# Antibody recognition of phage protein GP46

The target, phage protein GP46: MDVLIDPTTADYAGQRITTLANAVYLRLKTPLGSYWADPTLGSRLHELQREKDLTRVYTLARQYAEQALVPLIEDGRAQRITVTATRLQPGRCLLHVSVVDQGGVEQIFTHHVKVA

The starting antibody Fv: VH: EVQLLESGGGLVQPGGSLRLSCAASGFTFSDYDMSWVRQAPGKGLEWVSSIRYNGGDTYYADSVKGRFTISRDNSKNTLYLQMNSLRAEDTAVYYCARRGTPGGGPYHHMDVWGQGTTVTVSS VL: QAVLTQPASLSASPGASASLTCTLRSGFSVGYFGIYWYQQKPGSPPQYLLRYYTDSNKQQGSGVPSRFSGSKDASANAGILLISGLQSEDEADYYCMILQVSSRVFGGGTKLTVL

Folding the sequences together gives this model.
């Protein structure tokens, strides 16, 4: 039996190996351009705290999340990604991210974004 | 040798239907994702649809969603595009293209293309 | 507005270099995308040339001469196809493409004339 605490956030032994779940989390959480070793890592989701147009903010959240995740498709770790953005509460957006991996297995992630 | 041969194009009235076929040979068809790409006369390339090597997932351009259906029969080495509710803007040469990397791998280039088949939608 | 914009035409002399640009619309960051390039000669289907993502993550198409190369200009938000040592056979249409999460998008194409 594998010792897994949470397969969406860590590897089997808690080592430095990044799982698909960790890759998704890091790409959404990290501000784009802020990681020196890979400036293409991250998203523009942090910019949405300054977005004043509430009619656009959920469209932008989905767009920025989709772009941040494209590299997973480019390098073959994912074959399909679907992102939806919903209002959780005023100033909070919930991203639902479905990732279908190379073997056709779907994993679903949620990510909270502070907006406006 | 690796070949793709499209067929089924022709003249059709708006609102009509056509089914395109793409016969594949010279490679293991069931290992490769496949796409349809079209080119209107005098215009650029437009991706239309893609299908995964095992038929498990399909993808469509917004311009064709709900009207076109991509499918494959791996036992016959054939890719299909069912086109319904055709419009004048669907007039194009339709290319069948193979993804250059077998399923699950990186790189999403299209390395083998057919000659194309012409679809004309006109009253 | 188109996601990818290419100049409609470009002319260059034999032996010179041509730099073909593929500019992403505002709101798209070129750093996220592998830029795929295709060549199409009259009466023929497109032919894959190369992909550029980063200097350490790029791919040349089979049989494509090394005088074709890709890069990005981050300040212009653009992918670039460089063709050095231009030959008459390089006269063709050139398309860029990006992969989005559920789709593929082509640029409008650049007609390269070698005079």
């Amino acid at each position: 039996m594998d010792v897994l605490i949470d397969p969406t956030t860590a590897d089997y032994a808690g080592q430095r190996i990044t799982t698909l779940a960790n890759a998704v989390y890091l790409r959404l959480k990290t501000p784009l351009g802020s990681y020196w070793a890979d400036p293409t890592l991250g998203s523009r989701l942090h910019e949405l705290q300054r977005e004043k147009d509430l009619t656009r903010v959920y469209t932008l959240a989905r767009q920025y999340a989709e772009q941040a995740l494209v590299p997973l498709i480019e390098d073959g770790r994912a074959q399909r990604i679907t992102v939806t953005a919903t209002r959780l509460q005023p100033g909070r957006c919930l991203l639902h991210v479905s990732v279908v991996d190379q073997g056709g297995v779907e994993q679903i992630f949620t990510h909270h974004v502070k907006v406006a | 040798e690796v070949q793709l041969l499209e067929s089924g194009g022709g003249l059709v009235q708006p609102g009509g239907s056509l089914r395109l076929s793409c016969a594949a040979s010279g490679f293991t068809f069931s290992d490769y994702d496949m796409s349809w790409v079209r080119q209107a006369p005098g215009k650029g390339l437009e991706w239309v649809s893609s299908i995964r090597y095992n038929g498990g997932d399909t993808y469509y351009a917004d311009s064709v969603k709900g009207r076109f259906t991509i499918s494959r029969d791996n036992s016959k080495n054939t890719l299909y595009l069912q086109m319904n509710s055709l419009r004048a803007e669907d007039t194009a040469v339709y290319y069948c293209a193979r993804r250059g990397t077998p399923g699950g791998g990186p790189y999403h280039h299209m390395d083998v293309w057919g000659q194309g088949t012409t679809v004309t939608v006109s009253s | 507005q188109a996601v990818l914009t290419q100049p409609a035409s470009l002319s260059a002399s034999p032996g010179a270099s041509a730099s073909l640009t593929c500019t992403l619309r505002s709101g798209f960051s070129v750093g996220y995308f592998g830029i795929y390039w295709y060549q199409q000669k009259p009466g023929s289907p497109p032919q894959y040339l190369l992909r550029y993502y980063t200097d350490s993550n790029k791919q040349q198409g089979s049989g494509v001469p090394s005088r074709f190369s890709g890069s990005k200009d981050a300040s212009a938000n653009a992918g670039i196809l460089l063709i050095s040592g231009l030959q008459s056979e390089d006269e063709a249409d050139y398309y860029c493409m990006i992969l989005q999460v559920s789709s593929r998008v082509f640029g409008g194409g650049t007609k390269l004339t070698v005079l």

The site centres on a target helix that includes Gln67 through Asp75, flanked by loops and by a strand carrying Gln79 and Arg80. The light chain covers the helix, with CDR-L1 around Gln67 and several polar groups meeting Glu74. The heavy chain reaches the helix end through CDR-H3 and the strand through CDR-H2.

Antibody residues are labelled heavy or light and numbered sequentially along each chain; unlabelled residues belong to the target. All structures and binding outcomes here are computed predictions, and none comes from an assay. Each mutant is compared with the parent sequence, the best design up to that point.

## 1. Light position 34

The first mutant has serine in place of light Gly34, a CDR-L1 residue whose backbone hydrogen-bonds to Glu74. Following this edit, the complex is predicted to be more stable.

Serine only grazes Glu74, and the surrounding contacts shift. Heavy Tyr107 and light Leu99 engage Glu74, while light Arg51 loses its salt bridge to it and some packing on Pro71 and Ile73 disappears. This mixed exchange offers no simple explanation. The serine is carried forward.

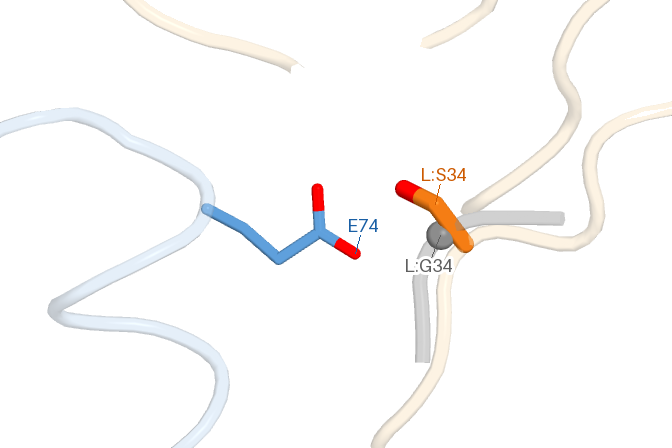
Serine in place of light Gly34 near Glu74, with the old residue gray, the new one orange and the target blue. Each close-up shows one of several predicted models, with close polar atoms joined by dashes; the text follows the consensus of the predictions, so the two can differ.

## 2. Heavy position 52

Aspartate stands in place of heavy Arg52, which reaches from CDR-H2 to lie against Gln79 and hydrogen-bond to its backbone. The edit is expected to weaken binding.

Aspartate makes no lasting contact, probably because it is too short and cannot donate the hydrogen bond. Arginine stays.

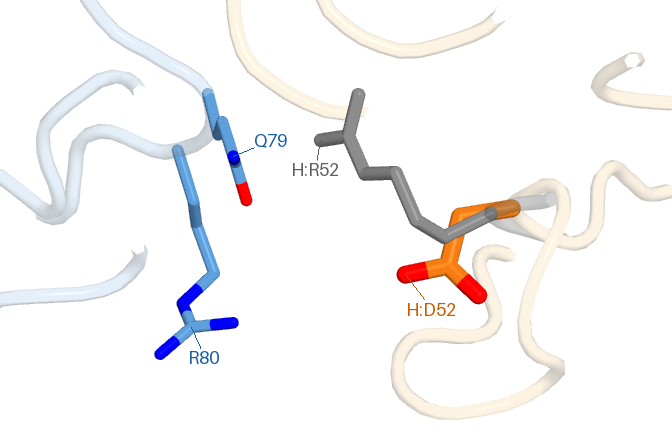
Aspartate in place of heavy Arg52, with target Gln79 and Arg80.

## 3. Heavy position 107

This mutant has glutamate in place of heavy Tyr107, a CDR-H3 residue bonded backbone to backbone with Glu74. We would expect weaker binding than the parent sequence's.

The bond disappears, although heavy His108 picks up contacts with Ile73 and Glu74. Repulsion from the acidic helix end may displace the glutamate. Tyrosine is kept.

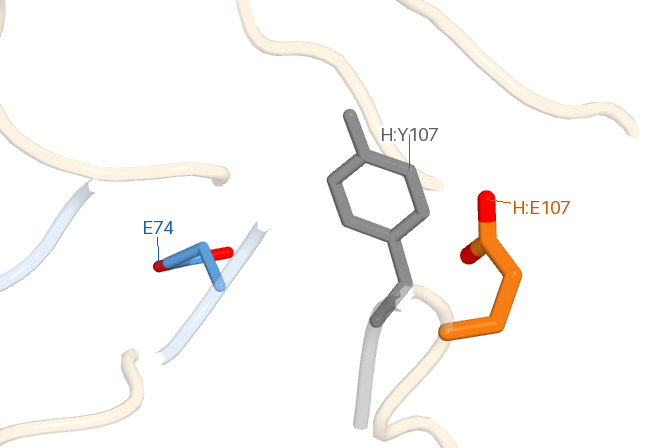
Glutamate in place of heavy Tyr107, with target Glu74.

## 4. Heavy position 106

Histidine goes in place of heavy Pro106, which rests on Asp75. Relative to the parent sequence, the edit greatly weakens the predicted association.

Histidine lies against Gly76 instead, and light Tyr36 loses its packing on Glu74, while light Gly27 gains a bond to Arg44. Proline, whose rigid ring plausibly shapes CDR-H3, is retained.

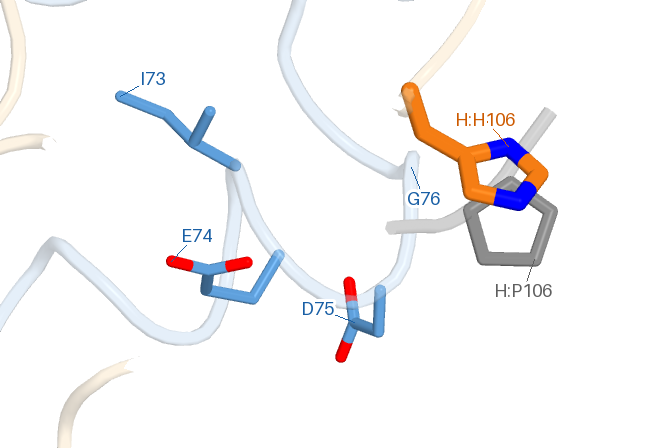
Histidine in place of heavy Pro106, with target Ile73 through Gly76.

## 5. Light position 32

Leucine is tried in place of light Tyr32, which touches target Leu32, Gly42, Gln67 and Ala68 and hydrogen-bonds to the Gly42 backbone. With this edit, the modelled complex is more stable.

Leucine gives up Gly42 but keeps the other partners. A compact aliphatic group seems to suit this largely nonpolar patch well enough to outweigh the lost bond. It joins the parent sequence.

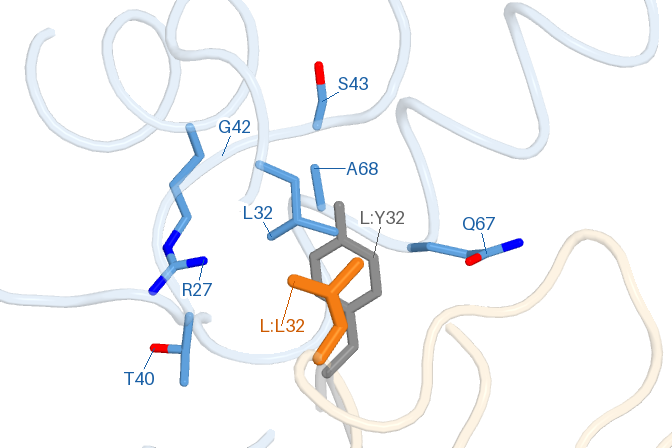
Leucine in place of light Tyr32, with target Leu32, Gly42, Gln67 and Ala68.

## 6. Light positions 53 and 99

Serine in place of light Tyr53 accompanies valine in place of light Leu99. The CDR-L2 tyrosine touches and hydrogen-bonds to Thr40, and the CDR-L3 leucine lies against Ile73 and Glu74. Together the edits are expected to leave binding about as it is.

Serine loses Thr40, and valine keeps only Glu74. New hydrogen bonds, from heavy Tyr59 to Gln79 and light Ser34 to Glu74, may compensate. Neither edit is adopted.

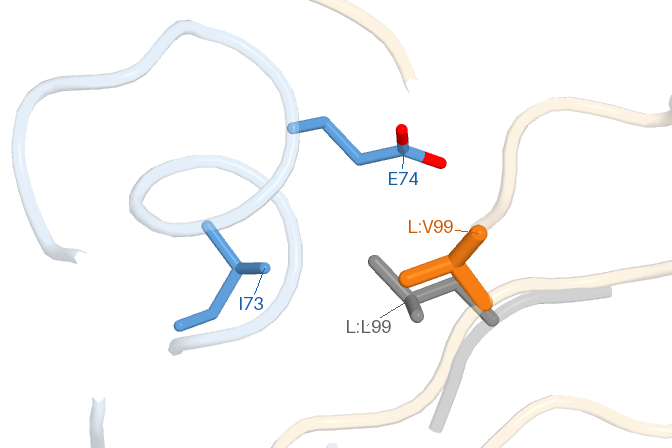
Valine in place of light Leu99, with target Ile73 and Glu74.

## 7. Light position 33

Here asparagine sits in place of light Phe33, which leans on Gln67 and Val70. We would expect binding on par with the parent sequence's.

Asparagine merely brushes Val70, and light Ser29 loses its backbone bond to Gln67. These contacts apparently contribute little. The parent sequence is unchanged.

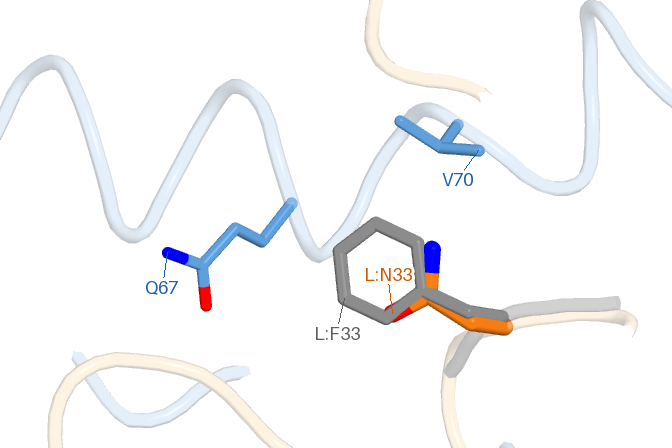
Asparagine in place of light Phe33, with target Gln67 and Val70.

## 8. Light position 28

Serine comes in place of light Phe28, another CDR-L1 ring against Gln67. The computed association is far weaker than that of the parent sequence.

Serine hydrogen-bonds to Gln67, but the backbones of light Gly27 and light Ser29 both release it. The ring probably braces the loop so that its backbone can bond, and it remains.

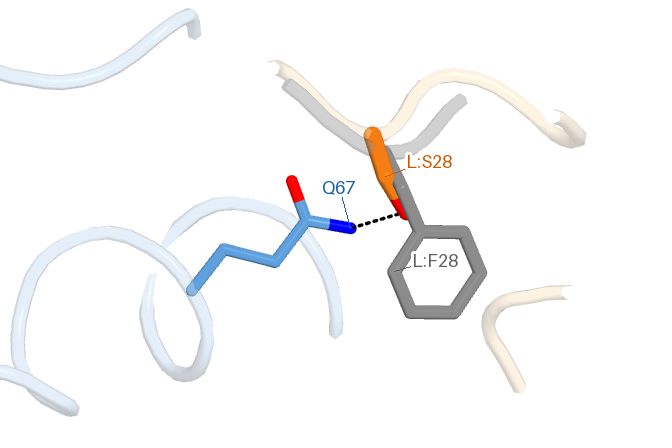
Serine in place of light Phe28, with target Gln67.

## 9. Light position 32

This mutant carries phenylalanine in place of light Leu32, which contacts target Leu32, Gln67 and Ala68. Following the edit, the complex is predicted to be less stable.

Phenylalanine keeps those partners and adds Gly42, so lost contact is not the explanation. As with tyrosine, a flat ring may fit less comfortably than branched leucine, which stays.

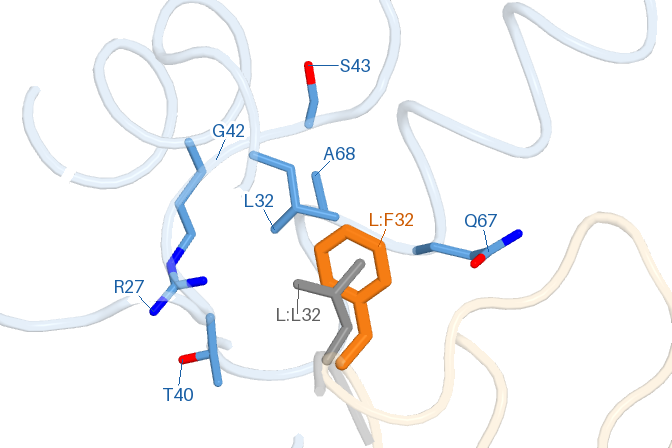
Phenylalanine in place of light Leu32, with target Leu32, Gly42, Gln67 and Ala68.

## 10. Light positions 31 and 36

Serine in place of light Gly31 is paired with threonine in place of light Tyr36, both in CDR-L1. The glycine skims Thr40, while the tyrosine presses on Glu74 and hydrogen-bonds to it. The pair is expected to weaken binding greatly.

Serine grazes target Leu32, Pro39 and Thr40, and threonine holds no contact. Heavy Gly104 also loses a bond to Gln102, and light Leu32 leaves Ala68. Loss of the tyrosine is a plausible cause, but the edits are not tested separately. Both are set aside.

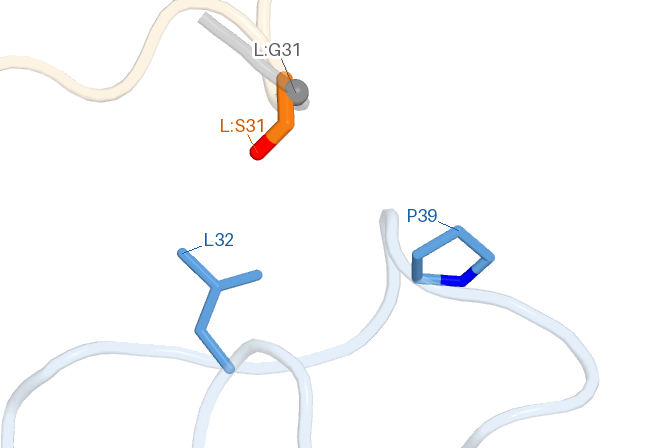
Serine in place of light Gly31, with target Leu32 and Pro39.

## 11. Light positions 53 and 99

Arginine goes in place of light Tyr53, the partner of Thr40, and phenylalanine in place of light Leu99, which covers Ile73 and Glu74. Relative to the parent sequence, the edits weaken the modelled association.

Arginine forms salt bridges with Glu74 and Asp75, and phenylalanine keeps leucine's partners. However, the Thr40 contact goes, as does the bond from heavy His108 to Ile73. Salt bridges carry a desolvation cost and may not repay these losses. Neither edit is kept.

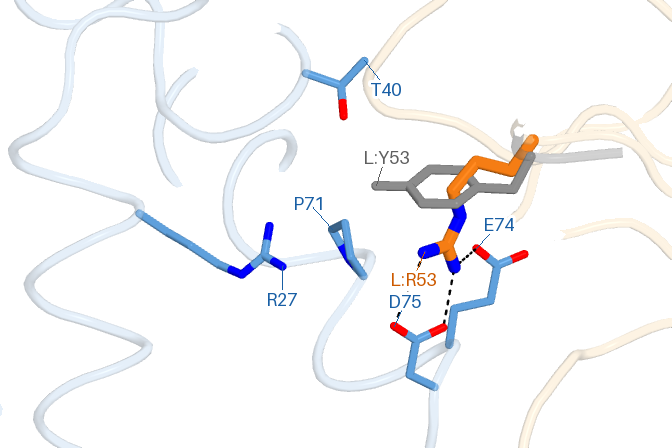
Arginine in place of light Tyr53, with target Thr40, Glu74 and Asp75.

## 12. Light positions 53 and 99

The same contacts are at stake with histidine in place of light Tyr53 and arginine in place of light Leu99. After these edits, the predicted complex is far less stable.

Histidine finds no steady partner, and arginine touches only Ile73. Heavy Gly104 releases Gln102, and heavy Tyr107 stops packing against Glu74. Either edit could be unsettling CDR-H3, and both are dropped.

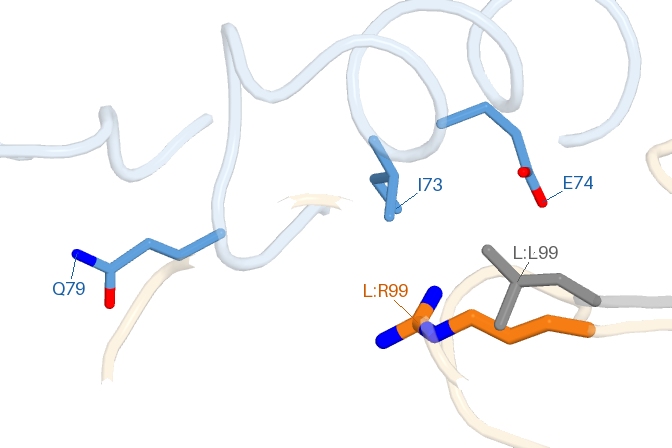
Arginine in place of light Leu99, with target Ile73, Glu74 and Gln79.

## 13. Heavy position 105 and light position 36

Arginine in place of heavy Gly105, which grazes Gly76, comes with methionine in place of light Tyr36, a partner of Glu74. For this mutant, we would expect much weaker binding than the parent sequence's.

Arginine likewise only grazes Gly76, and methionine makes no stable contact. Heavy Tyr107 and light Leu99 also lose their packing on Glu74. Uncovering that glutamate may explain the result, though neither edit is isolated. The parent sequence stands.

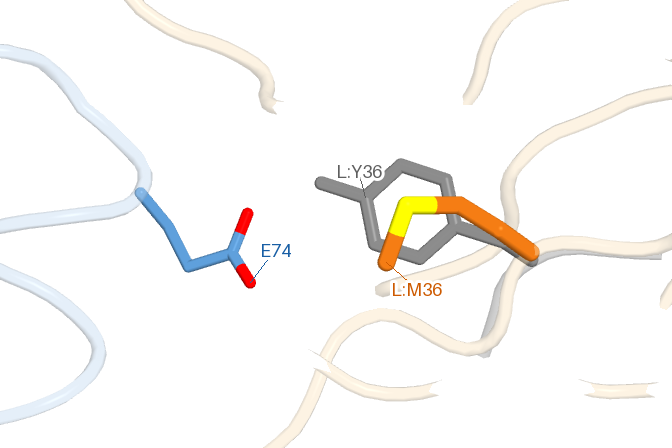
Methionine in place of light Tyr36, with target Glu74.

## 14. Light position 36

Phenylalanine in place of light Tyr36 removes just the hydroxyl that bonds to Glu74. The edit leaves the computed association essentially unaltered.

The ring still rests on Glu74, joined by heavy His108, although heavy Tyr107 and light Leu99 lose packing. Alongside the threonine and methionine mutants, this suggests that the ring matters more than the hydrogen bond. Tyrosine remains in the parent sequence.

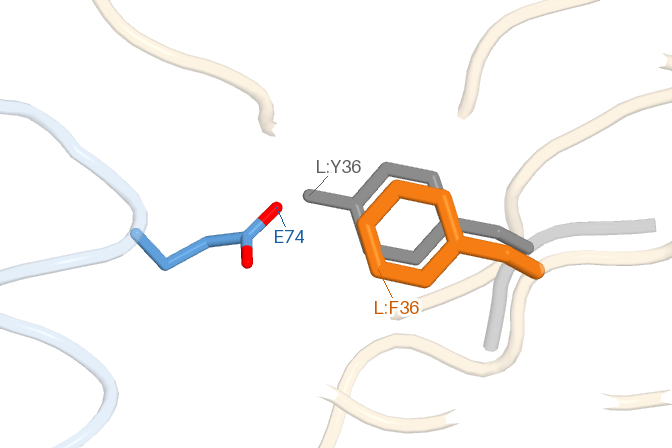
Phenylalanine in place of light Tyr36, with target Glu74.

## 15. Heavy position 105 and light position 31

Arginine in place of heavy Gly105 now accompanies alanine in place of light Gly31. The glycines lightly touch Gly76 and Thr40, respectively. The edits are expected to improve binding.

Arginine has no persistent partner, alanine only brushes Pro39 and Thr40, and light Ser29 loses its bond to Gln67. Contacts do not explain the gain, though replacing either glycine might stiffen its loop. Both edits are carried forward.

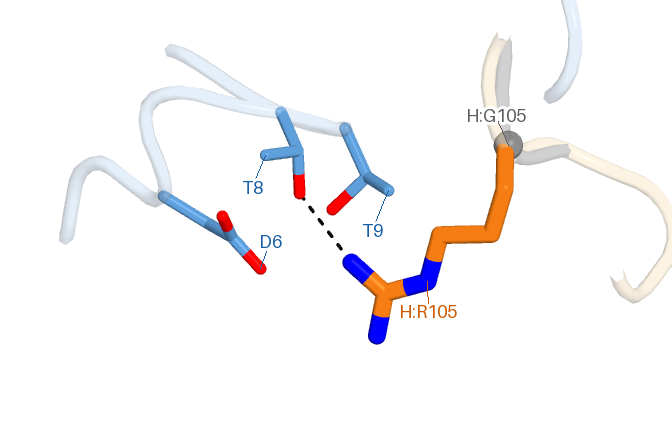
Arginine in place of heavy Gly105, with target Asp6, Thr8 and Thr9.

## 16. Light position 32

Alanine is put in place of light Leu32, which nestles against target Leu32, Gln67 and Ala68. We would expect binding far weaker than the parent sequence's.

The mutant cannot be placed reliably on the target, so its contacts are unknown. A methyl group is presumably too small to cover the patch. Leucine is retained.

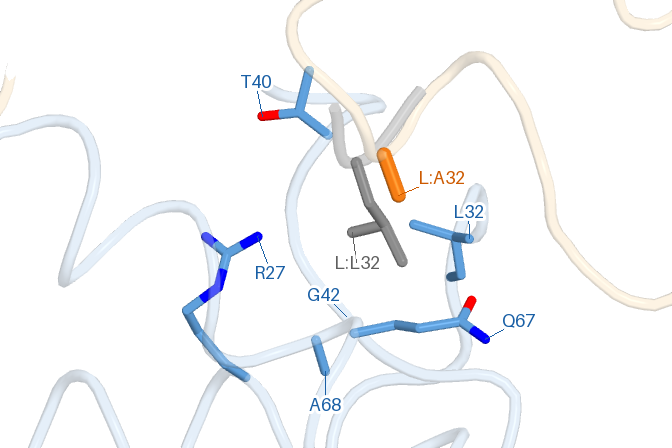
Alanine in place of light Leu32, overlaid on the parent sequence's pose, with target Leu32, Gln67 and Ala68.

## The resulting design

The best design is mutant 15, predicted to bind far better than the start. It combines light Ala31, light Leu32, light Ser34 and heavy Arg105.

Its sequence: VH: EVQLLESGGGLVQPGGSLRLSCAASGFTFSDYDMSWVRQAPGKGLEWVSSIRYNGGDTYYADSVKGRFTISRDNSKNTLYLQMNSLRAEDTAVYYCARRGTPGGRPYHHMDVWGQGTTVTVSS VL: QAVLTQPASLSASPGASASLTCTLRSGFSVALFSIYWYQQKPGSPPQYLLRYYTDSNKQQGSGVPSRFSGSKDASANAGILLISGLQSEDEADYYCMILQVSSRVFGGGTKLTVL

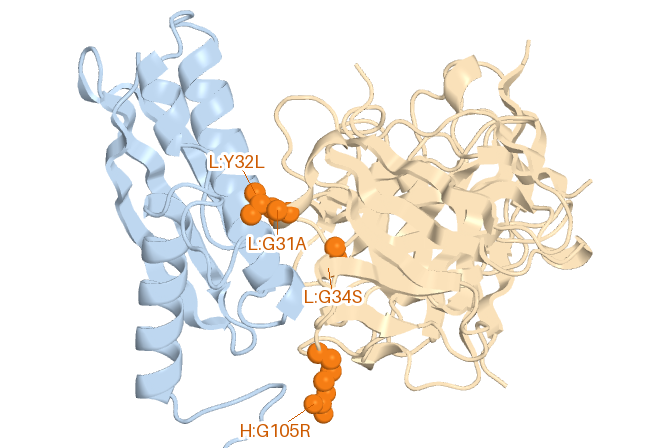
The final complex, with the target pale blue, the antibody pale orange and side chains that differ from the start as orange spheres.

## What GP46 asks of a binder

On the light chain, the predictions favor a medium aliphatic side chain at position 32, phenylalanine at 28 against Gln67, and probably an aromatic ring at 36 against Glu74. Serine is preferred to glycine at light 34. On the heavy chain, they favor the long donor Arg52 at the target strand, with heavy Pro106 and heavy Tyr107 at the helix end. Light Ala31 and heavy Arg105 are supported only as a pair.

Light 33 tolerates asparagine, and light 53 and 99 tolerate serine and valine together, but neither arginine-containing combination. The predictions disfavor acids at heavy 52 and 107, histidine at heavy 106, rings or alanine at light 32, and trading the ring at light 28 for a small polar group.